# Designing a minibinder for a pyridoxamine 5'-phosphate oxidase domain protein

The target is a pyridoxamine 5'-phosphate oxidase N-terminal domain-containing protein from Actinomycetota.

Target sequence: MTDKNDGHGLHPRVKELASGENFAALTTIMPDGHPQTQVMWDDADSDHLLINTEVHRQKFKNVERDPTVTLTIWEKDDPYNFVEVRGEVVEKAKGPEAREHIDELSHKYHGRAYGTPIRSERVVLRIAPLRQVIRTPS

Starting binder sequence: MTIMEELIALAGKVVEAEDKNDQEKVAYYQKLWADKTQAAYSSGQITKAQKDEVFQALVEFQQ

Folding the sequences together gives this model.
Amino acid sequence: MTDKNDGHGLHPRVKELASGENFAALTTIMPDGHPQTQVMWDDADSDHLLINTEVHRQKFKNVERDPTVTLTIWEKDDPYNFVEVRGEVVEKAKGPEAREHIDELSHKYHGRAYGTPIRSERVVLRIAPLRQVIRTPS
Amino acid sequence: MTIMEELIALAGKVVEAEDKNDQEKVAYYQKLWADKTQAAYSSGQITKAQKDEVFQALVEFQQ
Repeated sequence: MTDKNDGHGLHPRVKELASGENFAALTTIMPDGHPQTQVMWDDADSDHLLINTEVHRQKFKNVERDPTVTLTIWEKDDPYNFVEVRGEVVEKAKGPEAREHIDELSHKYHGRAYGTPIRSERVVLRIAPLRQVIRTPS
Repeated sequence: MTIMEELIALAGKVVEAEDKNDQEKVAYYQKLWADKTQAAYSSGQITKAQKDEVFQALVEFQQ
């Protein structure tokens, strides 16, 4: 049974998967209405899913125009266990927080500080859940 | 420039073209990157782990 009453925060399983080393498929809406999906590093705080990107990228332009997003996060070692979050970008945080966060993500996923040249300002997208679908045993 | 450096640089070119919405360059660099990476793996110039590293670099560039 799908949980329909999740307007106030992250379901515990969503937070658990996002906090781990699991990849997320992030879907944003292109100017012509087509979905664009990309594999992203992800994270969570107490109330939001977190995605870190750069302001010049299409996914940022997409959410700047239309904050509607979907994330699917699957367990790294068991992709039958996954969650889907239909959500909305409610904050775009720049500056030192965003720069520090991409290093934190790089340590989580690759075990080292972020080494890719930064081409534009980093930004953390805070995503509020509107609907959460849980497909894990817990 | 080593084969790994070349393949990773091509991955960067793909993402750069995508960022600019340049469909002609995306098509060109995506095909070049994919063909060269597969050729290098099939010929034994790079290992499976090195091929995975090239794909991981593409994902990292898209963050």

All structures and effects on binding described here are computed predictions, not laboratory measurements.

## 1. D19→I + F61→K + Q62→R

Provided D19→I + F61→K + Q62→R are present, the binder's hold on the target is predicted to tighten. In the binder's first helix, D19 forms salt bridges with target R57 and R119 and a hydrogen bond with target H56. Isoleucine exchanges these for packing against R57. In the third helix, positions 61 and 62 keep their main-chain hydrogen bonds to target R57 and K59. Elsewhere, binder E53 engages target H110, and binder V59 meets target W41. No single mutation can be credited, and all three enter the baseline, the best design so far, on which the next is built.

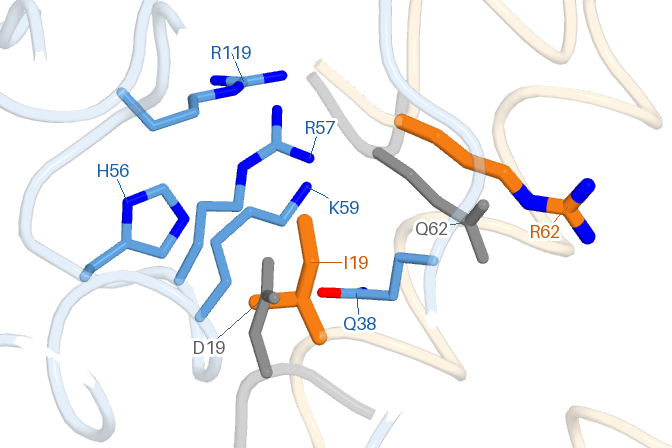
D19→I and Q62→R near target H56, R57, K59 and R119, with old side chains gray, new ones orange and target residues blue. The close-ups each come from a single predicted structure, whose polar contacts are dashed; the text goes by what most predictions agree on, which may be fewer bonds.

## 2. E16→P + R62→E

Following E16→P + R62→E, the target is expected to be bound far worse than by the baseline. Binder E62 adds a hydrogen bond to target Q38, but binder I19 leaves target R57 and binder E53 loses its salt bridge to target R112. Position 16 only grazes the target to begin with, so any harm from proline probably comes from distorting the first helix. Neither mutation is kept.

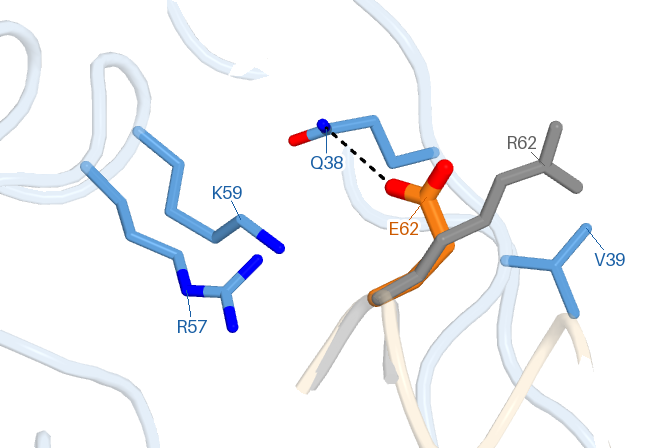
R62→E beside target Q38, V39, R57 and K59.

## 3. E60→W + Q63→T

In the E60→W + Q63→T variant, the modelled bond with the target is far weaker than in the baseline. Binder E60, in the third helix, lies against target W41, H110 and Y114 and hydrogen-bonds to H110 and T116. Tryptophan retains a bond to T116 but loses those to H110 and the T116 backbone, along with contact to Y114. At the binder's terminus, threonine lacks glutamine's main-chain bond to target T53. Either loss could matter, and the baseline stands.

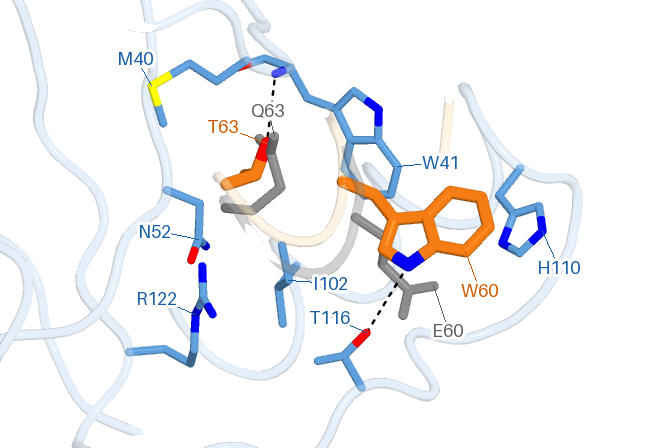
E60→W and Q63→T among target M40, W41, H110, T116 and R122.

## 4. E16→Y + E60→V

E16→Y + E60→V gives a far worse predicted binder. Y16 finds no lasting partner on the target. V60 still rests against target W41, H110 and Y114, but has no carboxylate to bond with H110 and T116. Binder E53 also parts from target H110 and R112. This suggests that packing alone is insufficient at position 60, although the tyrosine may contribute. The pair is dropped.

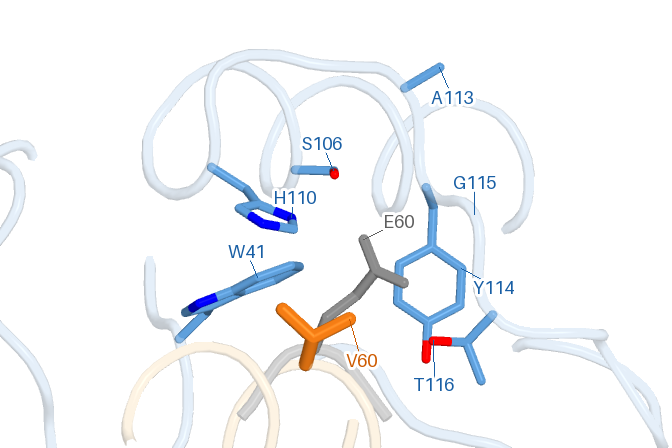
E60→V with target W41, H110, Y114 and T116.

## 5. Q56→F + E60→D

After Q56→F + E60→D, the binder is expected to bind much more loosely. Phenylalanine at position 56, in the third helix, leans on target H110 as glutamine does. Aspartate preserves the charge at position 60 and the hydrogen bond to H110, but no longer bonds to target T116 or packs against H110 and Y114. Being one carbon shorter, it plausibly lacks the reach, though its effect is not isolated. The baseline is unchanged.

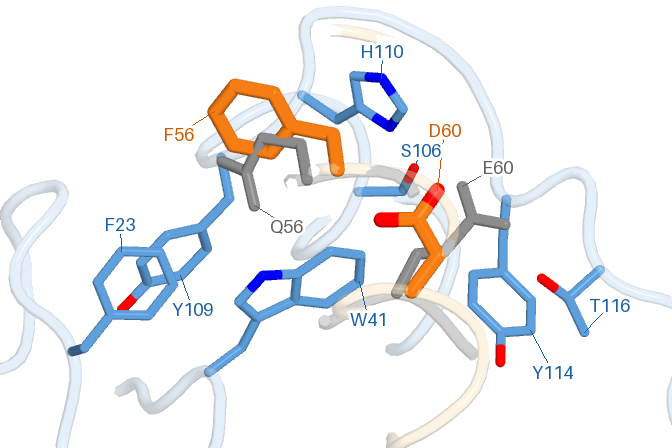
Q56→F and E60→D near target F23, W41, H110, Y114 and T116.

## 6. Q56→M

With Q56→M, predicted binding improves over the baseline. Where glutamine packs only against target H110, methionine also reaches target F23, W41 and Y109. A flexible, nonpolar side chain can mould itself to aromatic rings, which probably explains the gain. The mutation is made alone, so it earns the credit and joins the baseline.

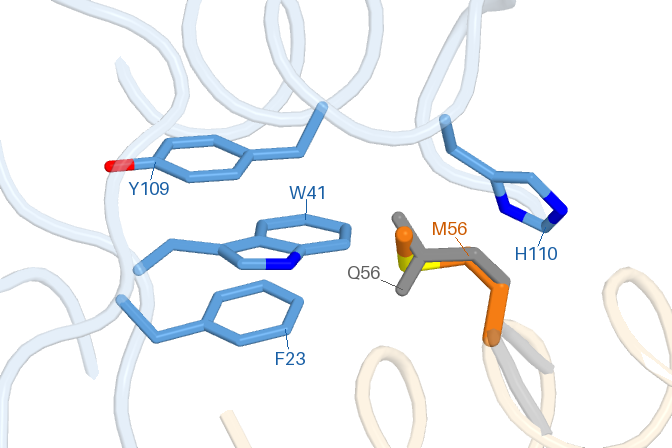
Q56→M among target F23, W41, Y109 and H110.

## 7. Q38→E

With Q38→E present, the binder's predicted hold on the target stays about the same. Binder position 38 lies in the second helix, and neither amide nor acid makes a persistent target contact there. The baseline retains glutamine.

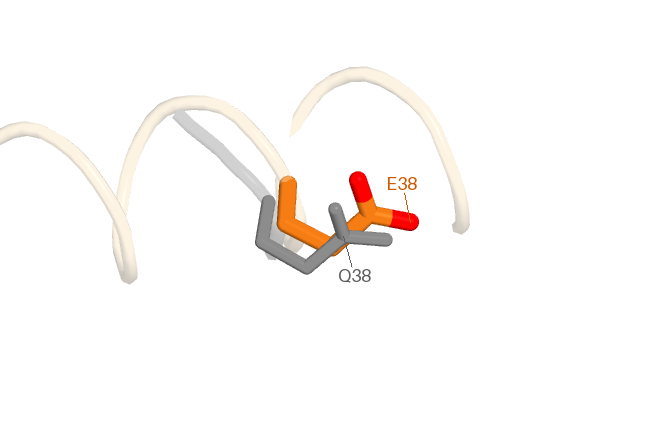
Binder Q38→E, with no target residue close enough to draw.

## 8. G12→A + V59→L

Following G12→A + V59→L, the target is predicted to be bound better than by the baseline. Valine at binder position 59 touches target W41, while the longer leucine extends to target F23 and V39 as well. Binder E60 also settles against target G115. A12 has no stable target contact, although alanine may steady the first helix better than glycine. Broader hydrophobic packing and helix stability could both contribute, and both mutations are carried forward.

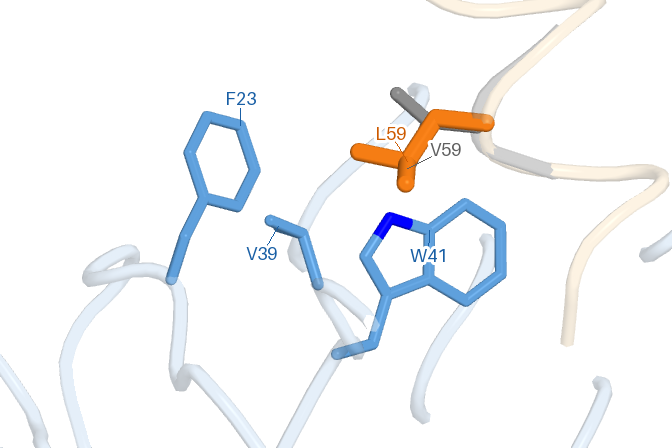
V59→L beside target F23, V39 and W41.

## 9. N21→Y + E53→R + E60→N

In the N21→Y + E53→R + E60→N variant, computed binding is far weaker than in the baseline. The binder cannot be placed reliably, so its new contacts are unknown. In the baseline, its loop residue N21 has no regular partner, whereas its E53 pairs with target R112. Arginine at 53 might repel that partner, and asparagine at 60 lacks glutamate's charge and length. None is retained.

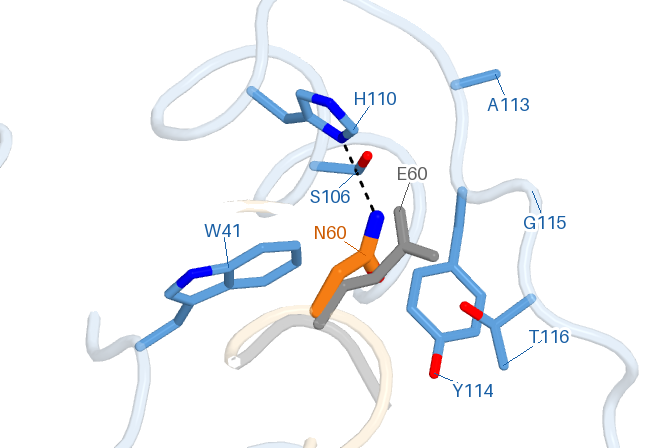
E60→N with target W41, H110, Y114, G115 and T116.

## 10. I19→N + E60→I

I19→N + E60→I yields a much poorer binder in the prediction. N19 trades packing against target R57 for a hydrogen bond to target H56. I60 behaves like the earlier valine: it keeps the aromatic neighbours but forfeits the side-chain hydrogen bonds, and binder E53 again releases target H110 and R112. The repetition points toward position 60 as the cause. The baseline stays.

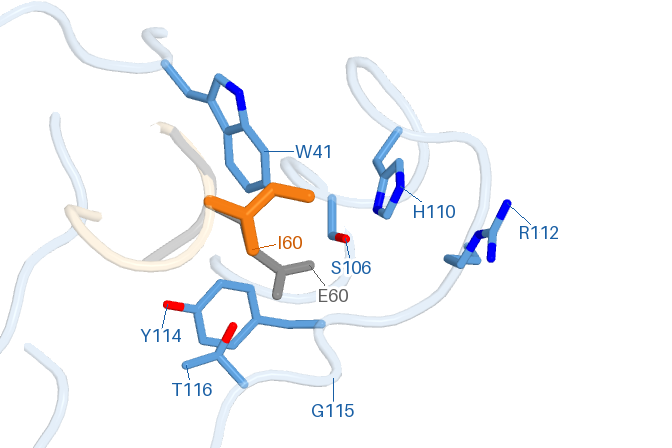
E60→I near target W41, H110, R112, Y114 and T116.

## 11. I19→E + E60→Y + K61→W

After I19→E + E60→Y + K61→W, the binder is predicted to bind far more loosely. No dependable arrangement of the complex emerges. In the baseline, binder I19 rests on target R57, while binder E60 and K61 both meet the target loop around T116. Bulky rings may fit poorly beside that loop, but no new contacts are available to confirm it. The design is set aside.

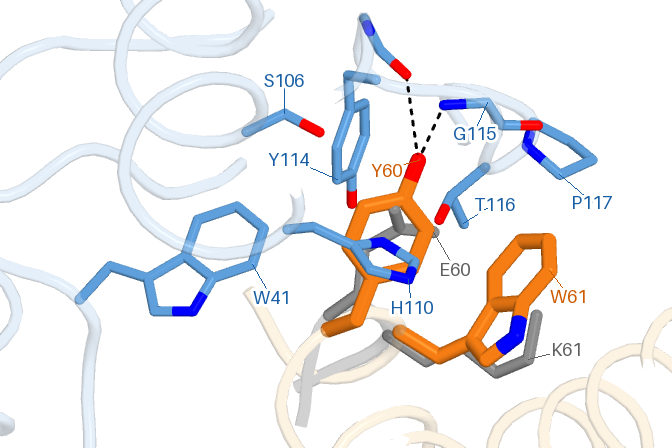
E60→Y and K61→W with target W41, H110, Y114, T116 and P117.

## 12. I19→V + K61→G

With I19→V + K61→G, modelled binding deteriorates versus the baseline. The shorter V19 only brushes target H56 and R57. G61 keeps the main-chain bond to R57 but has no side chain to lay against target T116, which binder E60 now packs against instead of G115. Reduced packing or a more flexible helix could explain the decline. Neither mutation is adopted.

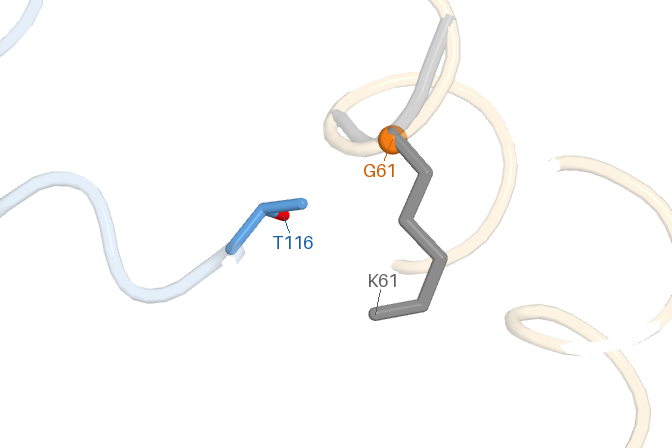
K61→G beside target T116.

## 13. R62→F

Provided R62→F is present, the binder's hold is expected to loosen. Both residues make the same main-chain hydrogen bond to target K59, so the contacts do not explain the difference. Arginine remains in the baseline.

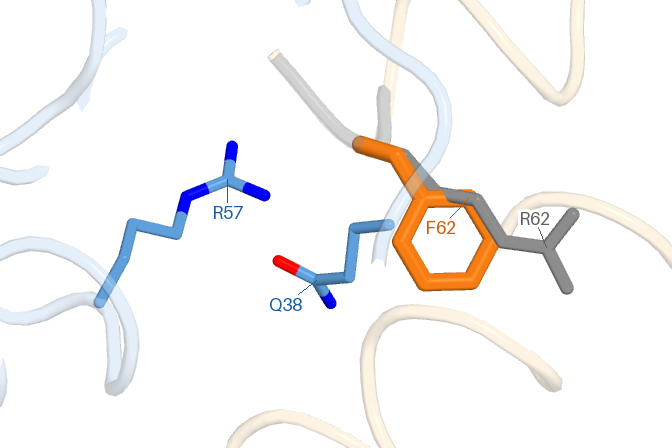
R62→F near target Q38 and R57.

## 14. E53→K + L59→K + Q63→V

Following E53→K + L59→K + Q63→V, the target is predicted to be bound far worse than by the baseline. The binder's placement is uncertain, leaving only the old contacts to reason from. Lysine at 53 would face the like charge of target R112, and lysine at 59 would bring charge to the nonpolar target residues F23, V39 and W41. Valine replaces a glutamine that hydrogen-bonds to the W41 backbone. Any of these could hurt, and all are discarded.

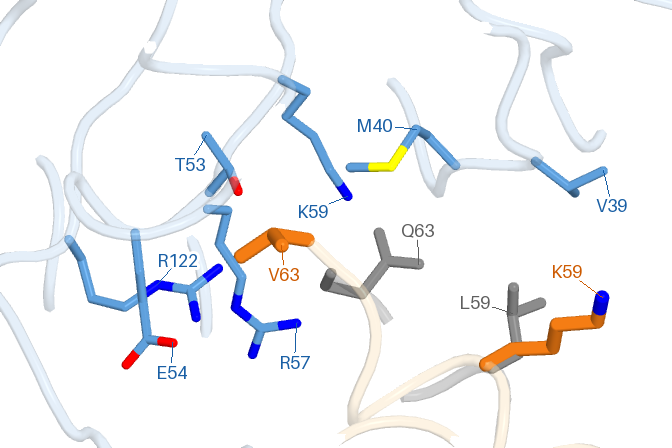
L59→K and Q63→V, laid onto the baseline's pose, near target V39, M40, T53 and R122.

## 15. I19→D + L59→P

In the I19→D + L59→P variant, the predicted bond with the target is much weaker than in the baseline. D19 restores a salt bridge to target R57. P59 touches target F23 and M40 but gives up V39 and W41, and binder K61 loses target T116. Proline may disturb the third helix, and new contacts, such as binder N21 against target M30, suggest a shifted fit. The baseline is kept.

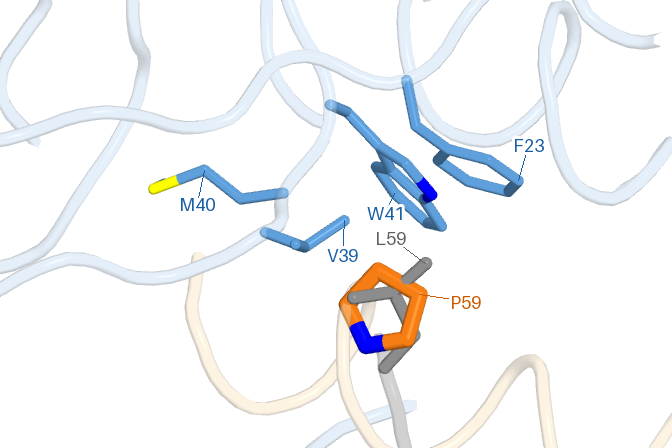
L59→P among target F23, V39, M40 and W41.

## 16. A57→T

A57→T brings essentially no change in predicted binding. Alanine at this third-helix position skims target H110, and threonine makes similarly faint contact with H110 and R112. Binder E60 loses its packing against target G115 at no evident cost. Alanine stays.

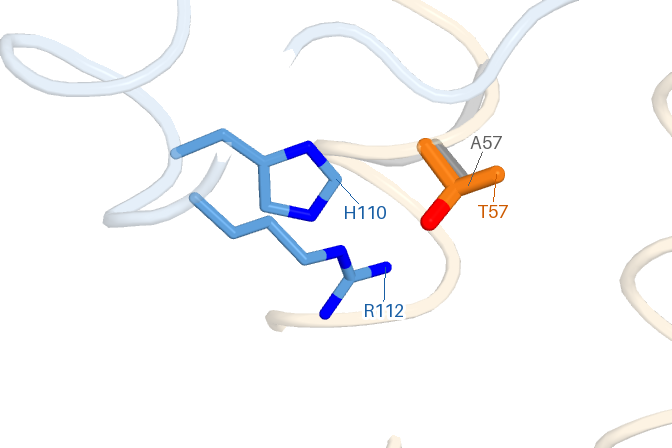
A57→T beside target H110 and R112.

## What the target asks of a binder

Design 8 is the best overall and is predicted to bind far better than the starting binder. It carries G12→A + D19→I + Q56→M + V59→L + F61→K + Q62→R.

Final binder sequence: MTIMEELIALAAKVVEAEIKNDQEKVAYYQKLWADKTQAAYSSGQITKAQKDEVFMALLEKRQ

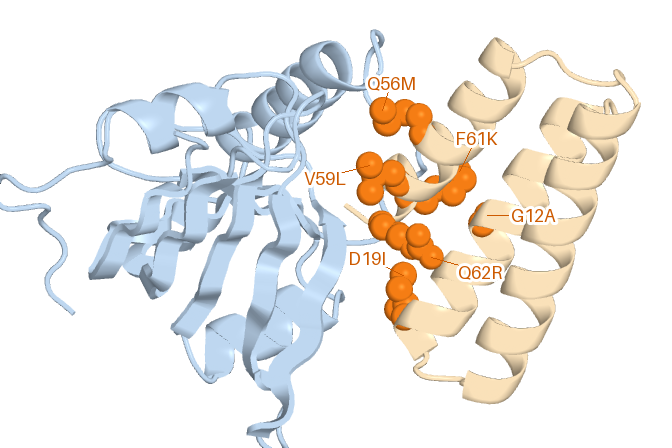
The final complex, with the target pale blue, the binder pale orange and side chains that differ from the start as orange spheres.

The predictions favor an interface carried by the binder's third helix and terminus. At its centre is glutamate at 60, long enough to lie against target W41 and Y114 while hydrogen-bonding to H110 and the G115–T116 loop. Every design replacing it fares far worse, though always with other mutations present. Methionine at 56 and leucine at 59 supply nonpolar packing around target F23 and W41, and glutamate at 53 complements target H110 and R112.

Binder K61, R62 and Q63 add main-chain hydrogen bonds, yet their side chains appear to matter too: lysine lies against target T116, arginine is preferred over phenylalanine, and glutamine bonds to the backbone of target W41. From the first helix, binder I19 packs against target R57.

The predictions disfavor designs that replace E60, place positive charge at binder positions 53 or 59, put proline into the contacting helices, or trim positions 19 and 61 together.